User: A serine on a strand of the HicB family antitoxin, from a bacterial type II toxin-antitoxin system, offers both its backbone and its side chain to this nanobody. How does the binder meet it?
Target: MEGMTYKGFTVRIAVDERDDLFVGRILGLQQIVSFEAKRLEELMPAFQSAIDDYLSDFEACRGLPIP
Starting nanobody: QVQLVESGGGPVEAGGSLRLSCAASGRTSSITAMAWFRQAPGKEREFLSVLRWMSGRTSIADSVKGRFTMSRDPAKITVYLQMNGLKPEDTAVYYCAAVNYYLGGKLDKERHFDDWGQGTQVTVSS

Predicted structure:
């Protein structure tokens, strides 16, 4: 978990004991961006997917009103 | 705090259509997704659809795919659920929900959403 990087981003991992999940908070962003994974081996794919989805959504909202 | 108010529910005959609306107000600038759920008597809340606000992308539950569609009015911070081909099994209270941070992955669980409306009743007669 330590040393996970993707596209220049890093992450803080915590355990959500209530729901028995790993929860990641992507570091270095002004907006709160998080992801979940049930299993340790799912953390890297979830991290990468969250970054890719966030960046794609950010690009897609250019020129559109935000709420 | 975000307030969500659903409207457009009511009685409808089987085979009919309804369009539900959910208007968001308050501190809406943080909303990143909005969703529709429903709860029939004696059952758990069921995910129906979610819209990612930044992109406008939507996802819909297999159980209602082809009959229900979700859309938005970006100028009003409002989402809609168009429900066609209604069946008695669709009778439920329909809830709007919103999340106030970007959560990656599938957004299809109650725990994913921070704010909830009071619901609007849809009753489908046979």
């Amino acid at each position: 978990m330590e040393g996970m990087t993707y596209k220049g981003f890093t992450v803080r991992i915590a355990v959500d004991e209530r729901d028995d999940l790993f929860v990641g908070r992507i570091l270095g962003l002004q907006q709160i961006v998080s992801f979940e994974a049930k299993r340790l081996e799912e953390l890297m794919p979830a991290f990468q997917s969250a970054i890719d989805d966030y960046l794609s959504d950010f690009e897609a909202c250019r020129g559109l009103p935000i709420p | 705090q975000v307030q969500l108010v659903e409207s457009g529910g009511g009685p409808v005959e089987a085979g009919g259509s309804l369009r539900l609306s959910c208007a968001a107000s308050g501190r809406t600038s943080s909303i990143t997704a909005m969703a529709w759920f429903r709860q029939a008597p004696g059952k758990e809340r069921e995910f129906l659809s979610v819209l990612r606000w930044m992109s406008g992308r939507t996802s819909i539950a297999d159980s209602v795919k082809g009959r229900f569609t979700m859309s938005r009015d970006p100028a009003k911070i409002t989402v809609y659920l168009q429900m066609n081909g209604l069946k008695p099994e669709d009778t439920a209270v329909y809830y709007c929900a919103a999340v106030n941070y970007y959560l990656g992955g599938k957004l299809d669980k109650e725990r994913h959403f921070d704010d909830w409306g009071q619901g609007t009743q849809v009753t489908v007669s046979s």

Reply: All structures and binding changes here are computed, with none measured in the lab. Numbering runs sequentially along each chain. The binder's CDR3 pairs its backbone with that serine, S34, and the target's I32, while CDR2 faces a helix carrying the target's D57.

User: Do R to S at position 57, Y to W at 102 and G to P at 104 reduce binding?

Reply: Yes, predicted binding drops sharply, and no reliable pose emerges. Serine cannot keep the binder's R57 salt bridge to the target's D57, and proline lacks the backbone NH that G104 may use to bond with the target's S34. The substitutions' separate effects are unknown.

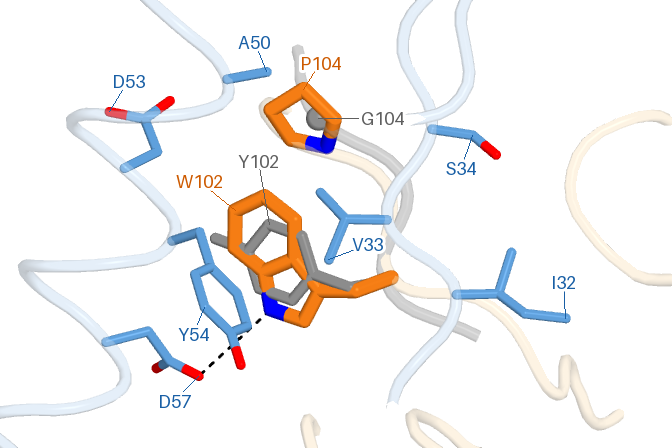
Y to W at 102 and G to P at 104 near the target's S34 and Y54, with old side chains gray, new ones orange and target residues blue. These views use one predicted model apiece and draw its polar contacts as dashes; the text follows the consensus of the predictions, so the two can differ.

User: Evaluate T to Y at position 28, G to H at 104 and H to N at 112.

Reply: This design probably falls far below the current lead, and its placement is uncertain. Histidine may crowd the backbone pairing at 104, while asparagine may miss the target's E36, which H112 hydrogen-bonds. The binder's T28 has no steady contact to lose.

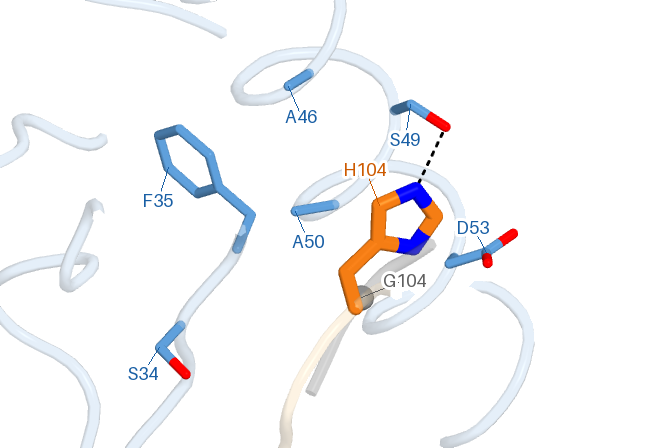
G to H at 104 near the target's S34, F35 and A50.

User: Are S to A at position 29, R to K at 57 and L to D at 103 a gain or a loss?

Reply: Seemingly a large loss, with no dependable model of the complex. The binder's L103 rests against the target's S34 and F35. Aspartate replaces that hydrophobic cover with a negative charge near the target's E36, plausibly a costly exchange.

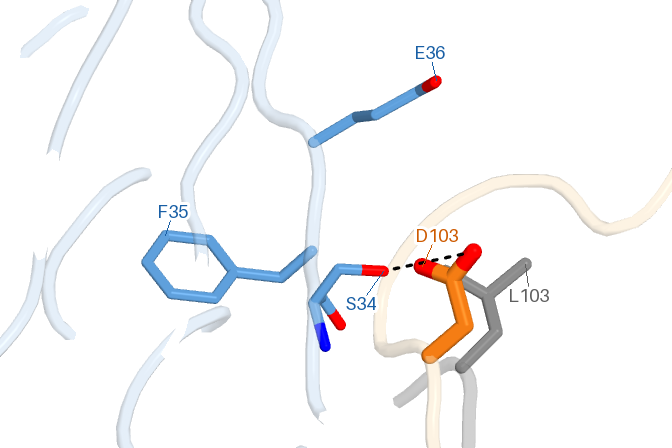
L to D at 103 beside the target's S34, F35 and E36.

User: Do S to N at position 55, Y to R at 102 and H to T at 112 favour binding?

Reply: They are predicted to disfavour it strongly, leaving the pose unresolved. The binder's Y102 lays its ring against the target's V33 and Y54 and hydrogen-bonds D57. Arginine offers hydrogen bonds but no aromatic ring. The binder's S55 and H112 bonds are also at risk.

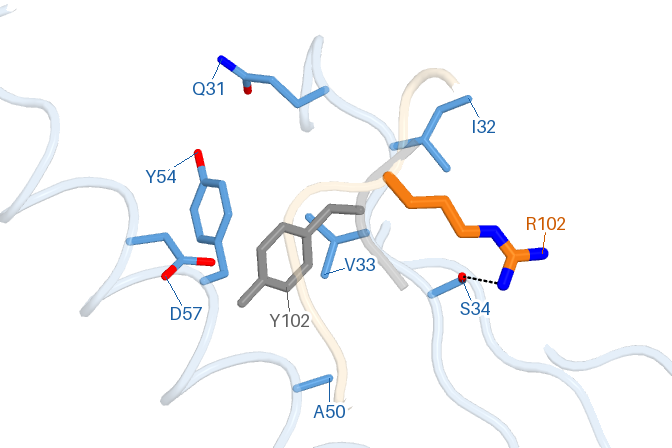
Y to R at 102 near the target's V33, Y54 and D57.

User: Do S to I at position 29 and G to P at 104 reduce binding?

Reply: Yes, severely in the prediction, and the binder finds no clear seat. Its S29 only grazes the target's P67, so proline is the likelier cause: its ring restricts the backbone just where G104 pairs with the target's S34.

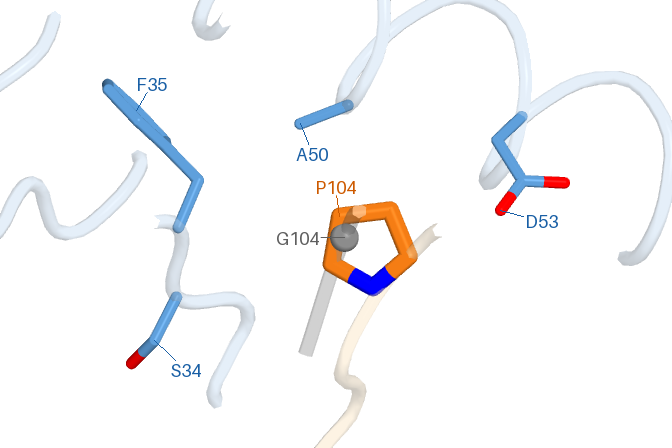
G to P at 104 near the target's S34 and F35.

User: How do R to K at position 52, Y to R at 102 and H to F at 112 compare with the current lead?

Reply: They probably underperform it badly, with no trustworthy pose. The tyrosine ring goes again, and phenylalanine cannot reproduce the H112 hydrogen bond to the target's E36. The binder's R52 only brushes the target's D57.

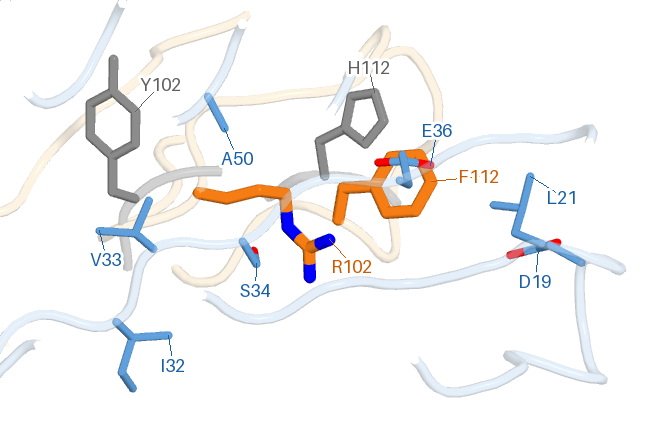
Y to R at 102 and H to F at 112 near the target's V33 and E36.

User: Gain or loss for I to L at position 31, R to V at 52 and Y to K at 102?

Reply: A heavy predicted loss, without a settled complex. The binder's I31 and R52 make little contact, which points to position 102. Flexible, charged lysine seems a poor match for the target's V33 and Y54.

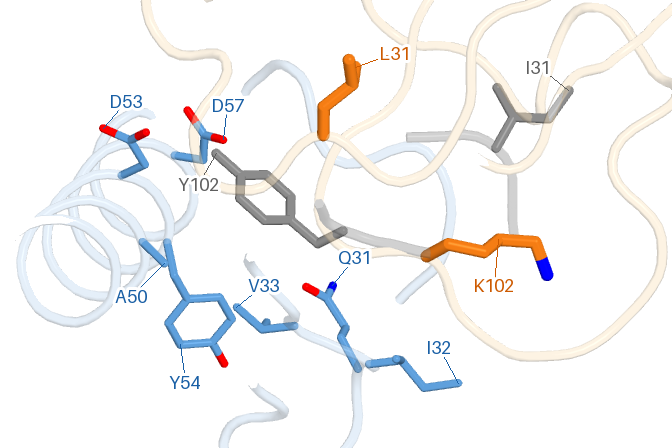
Y to K at 102 and I to L at 31, with the target's Q31, V33 and Y54.

User: Comment on W to L at position 53 with Y to V at 101.

Reply: The pair disfavours predicted binding. Valine keeps the binder's Y101 contact with the target's I32 but loses S34, although the binder's R111 gains packing against the target's L21. Neither residue at 53 makes steady contact, so any effect there may come through loop shape.

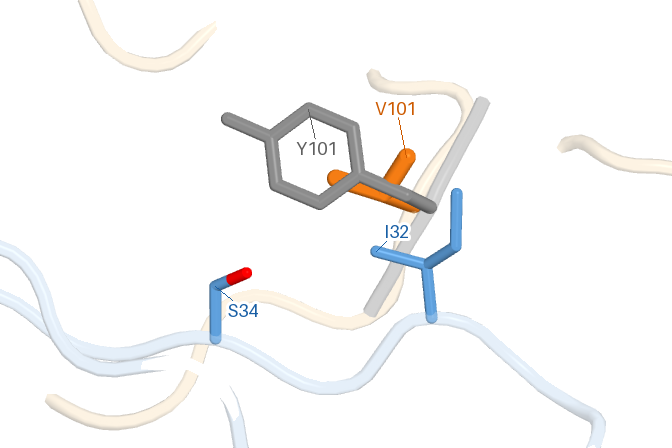
Y to V at 101 beside the target's I32 and S34.

User: Do T to I at position 28, S to W at 29 and Y to V at 102 reduce binding?

Reply: Yes, greatly as modelled, and no convincing pose remains. Valine is hydrophobic, but probably too short to fill the space beside the target's Y54, and its side chain cannot hydrogen-bond D57. The bulkier CDR1 residues may also contribute.

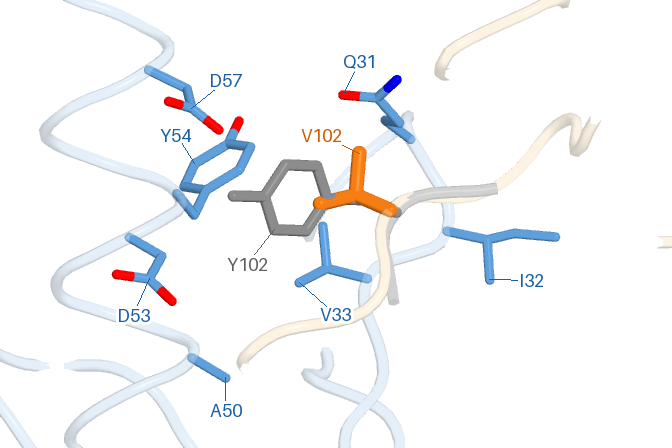
Y to V at 102 near the target's V33, Y54 and D57.

User: Evaluate M to F at position 34, S to A at 55 and Y to I at 101.

Reply: This design probably outperforms the current lead, and replaces it. Alanine gives up the serine's hydrogen bond to the target's D57 but still packs there. Isoleucine touches the target's I32 without reaching S34, just as valine does, so losing that contact need not hurt. The binder's F34 makes no steady contact, and the interface leaves the gain unexplained.

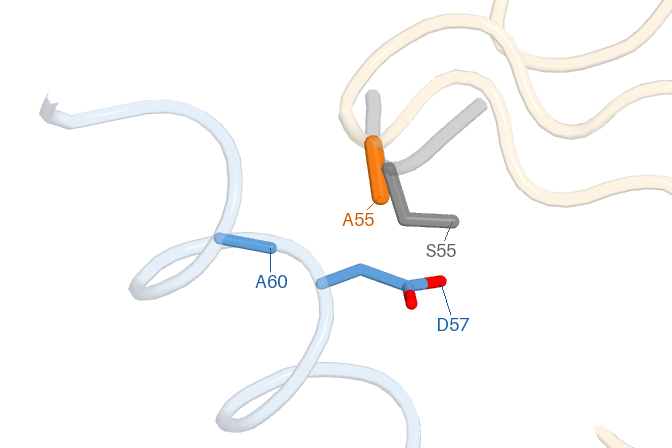
S to A at 55 near the target's D57 and A60.

User: Are R to Y at position 57, Y to L at 102 and L to F at 103 a gain or a loss?

Reply: Seemingly a large loss, with the binder's placement unclear. Its R57 salt bridge is removed, and leucine lacks the hydroxyl of Y102, which in the current lead bonds to the target's D57 and D53 backbone. Phenylalanine may also fit poorly against the target's F35.

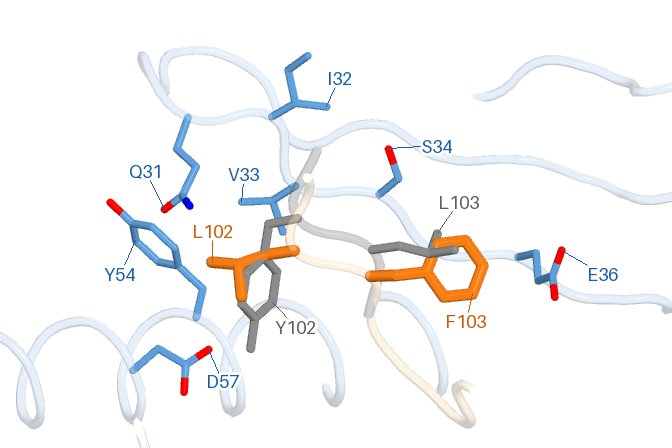
Y to L at 102 and L to F at 103 near the target's V33, S34 and Y54.

User: Do R to K at position 57, V to L at 99 and Y to W at 102 favour binding?

Reply: They are predicted to favour it, and become part of the current lead. Tryptophan keeps the backbone pairing and the hydrogen bond to the target's D57, trading the D53 backbone bond for packing on A50 and D53. The binder's K57 and L99 make no steady contact, and A55 leaves the target's D57. Tryptophan is evidently tolerated here, so its earlier failure probably reflects the accompanying substitutions.

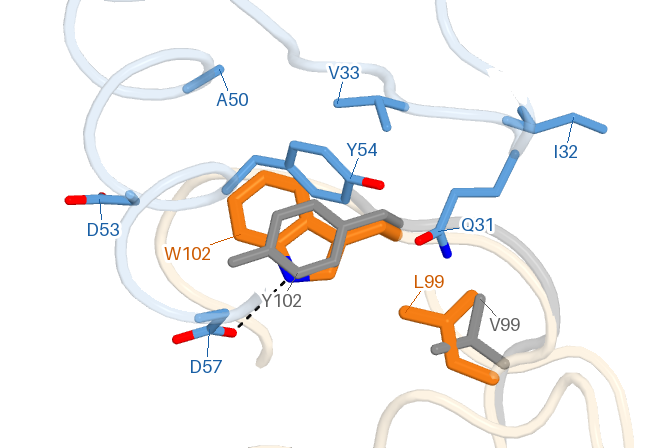
Y to W at 102 and V to L at 99, with the target's A50, D53 and Y54.

User: Do R to Q at position 52, L to W at 103 and R to K at 111 reduce binding?

Reply: Yes, the predicted fall is steep, and no firm pose forms. The binder's R111 makes salt bridges to the target's D19 and E36, which shorter lysine may not span. Tryptophan could be too bulky for leucine's place.

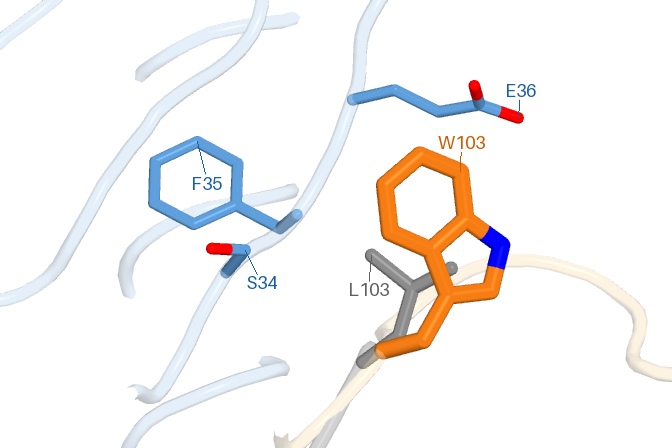
L to W at 103 beside the target's S34, F35 and E36.

User: Evaluate L to V at position 103, G to K at 104 and R to I at 111.

Reply: They probably trail the current lead by far. Lysine keeps the backbone bond to the target's S34, packs against F35 and A50, and forms a salt bridge with D53. But valine barely reaches S34, isoleucine loses arginine's salt bridges, and the binder's H112 releases the target's E36. The new contacts apparently cannot repay those losses.

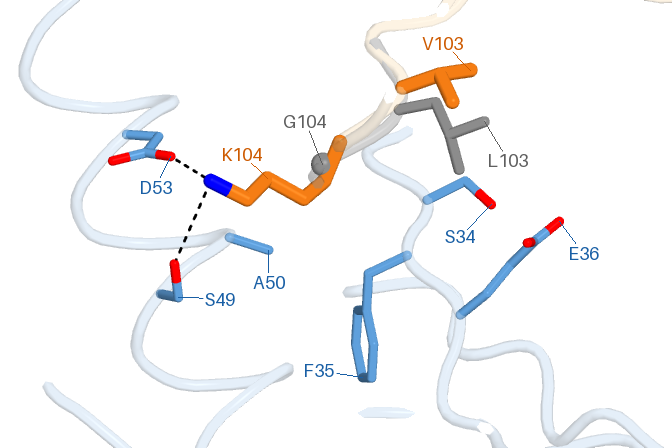
G to K at 104 and L to V at 103 near the target's S34, F35 and D53.

User: Gain or loss for R to K at position 52, L to E at 103 and R to K at 111?

Reply: A large expected loss, with no credible pose. Glutamate, like aspartate, brings negative charge near the target's E36, and lysine may hold the target's acidic residues less well than the binder's R111 does.

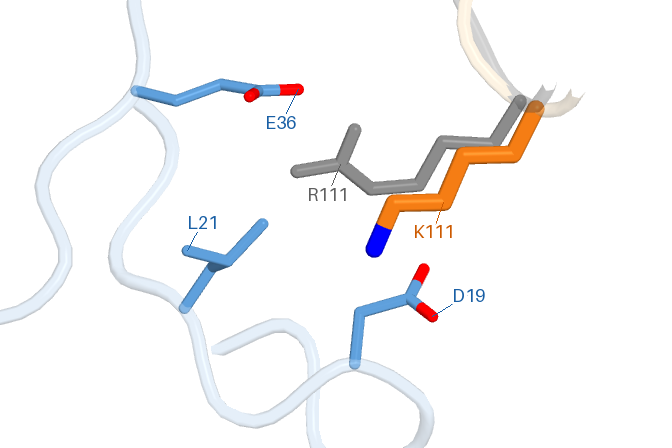
R to K at 111, overlaid on the earlier design's pose, near the target's D19, L21 and E36.

User: Comment on T to N at position 32 with W to Y at 102.

Reply: The pair favours predicted binding and makes the new current lead. The binder's T32 only skims the target's Q31, whereas asparagine's longer amide side chain hydrogen-bonds it. Tyrosine gives up the target's A50 but restores the D53 backbone bond. The binder's M54 and A55 also settle against the target's Y54 and D57. Either substitution could account for the gain.

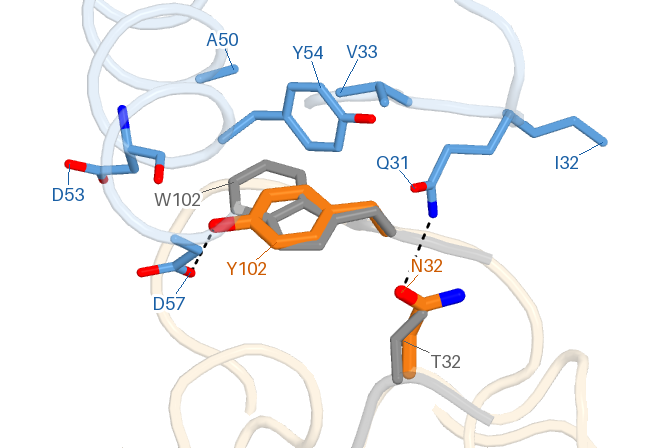
W to Y at 102 and T to N at 32 near the target's Q31, D53 and D57.

User: Do N to M at position 32, A to T at 55 and Y to D at 102 reduce binding?

Reply: Yes, drastically in the prediction, leaving the pose in doubt. Methionine forfeits the amide that bonds to the target's Q31. Aspartate removes the ring and may be repelled by the target's D53 and D57.

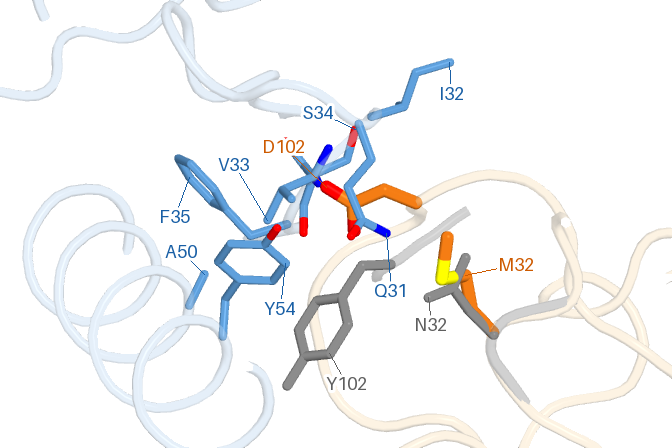
Y to D at 102 and N to M at 32, overlaid on the earlier design's pose, near the target's Q31, V33 and Y54.

User: Evaluate Y to R at position 102, R to G at 111 and H to W at 112.

Reply: They probably underperform the current lead by a wide margin, with no reliable complex. Besides losing the tyrosine ring, the binder gives up the R111 salt bridge and the histidine that bonds to the target's E36.

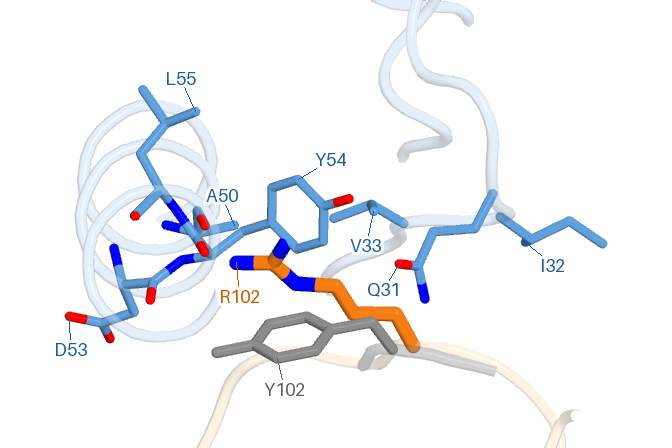
Y to R at 102, overlaid on the earlier design's pose, near the target's V33, D53 and Y54.

User: Are L to W at position 103, G to L at 104 and H to R at 112 a gain or a loss?

Reply: Seemingly a large loss. Tryptophan reaches the target's V23 but leaves F35, while leucine keeps the S34 backbone bond and packs against F35, A50 and D53. The binder's R111 and R112 form salt bridges with the target's D16 and D19 instead of E36, and Y102 loses its D53 backbone bond. The added bulk may shift the loop.

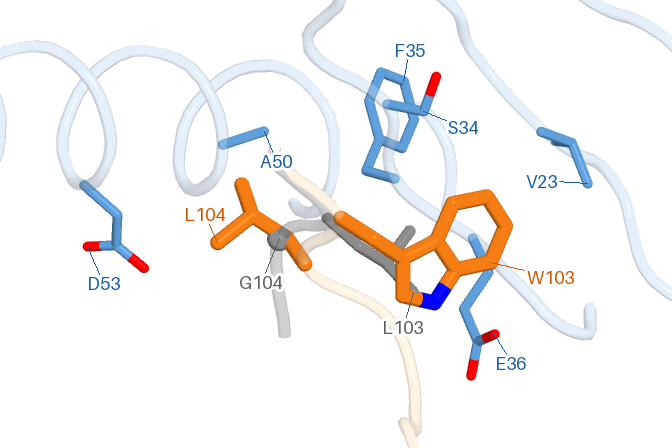
G to L at 104 and L to W at 103 near the target's V23, F35 and A50.

User: Which design is best overall?

Reply: The one carrying N32, F34, A55, K57, L99 and I101, with Y102 restored. It has a confidently modelled interface and is predicted to bind far better than the start.
Final nanobody: QVQLVESGGGPVEAGGSLRLSCAASGRTSSINAFAWFRQAPGKEREFLSVLRWMAGKTSIADSVKGRFTMSRDPAKITVYLQMNGLKPEDTAVYYCAALNIYLGGKLDKERHFDDWGQGTQVTVSS

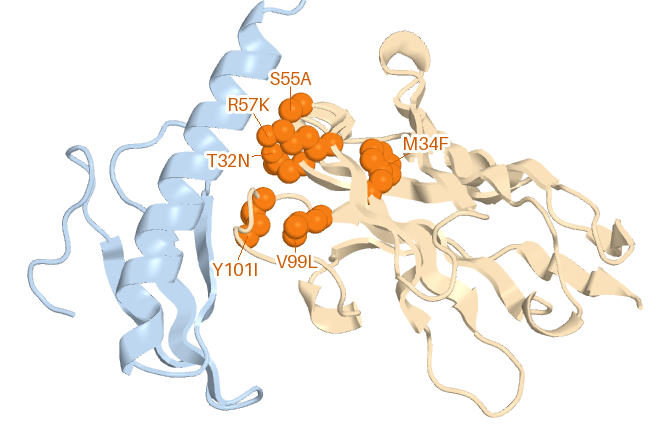
The final complex, with the target pale blue, the binder pale orange and side chains that differ from the start as orange spheres.

User: What does this target want from a binder?

Reply: The predictions favour a CDR3 paired with the backbone of the target's I32 and S34. Binder position 102 suits an aromatic hydrogen-bond donor, tyrosine or tryptophan, covering the target's V33 and Y54 and reaching D57. Leucine at 103 and glycine at 104 complete that segment, while R111 and H112 hold the target's E36.

Around this core, the best model places the binder's N32 on the target's Q31, I101 on I32, and M54 and A55 along the helix, with K57 again bridging to the target's D57.

The predictions argue against charged or aliphatic residues at 102, acids or bulky rings at 103, larger residues or proline at 104, and losing the grip on the target's E36. Since substitutions always come in groups, these preferences remain inferences.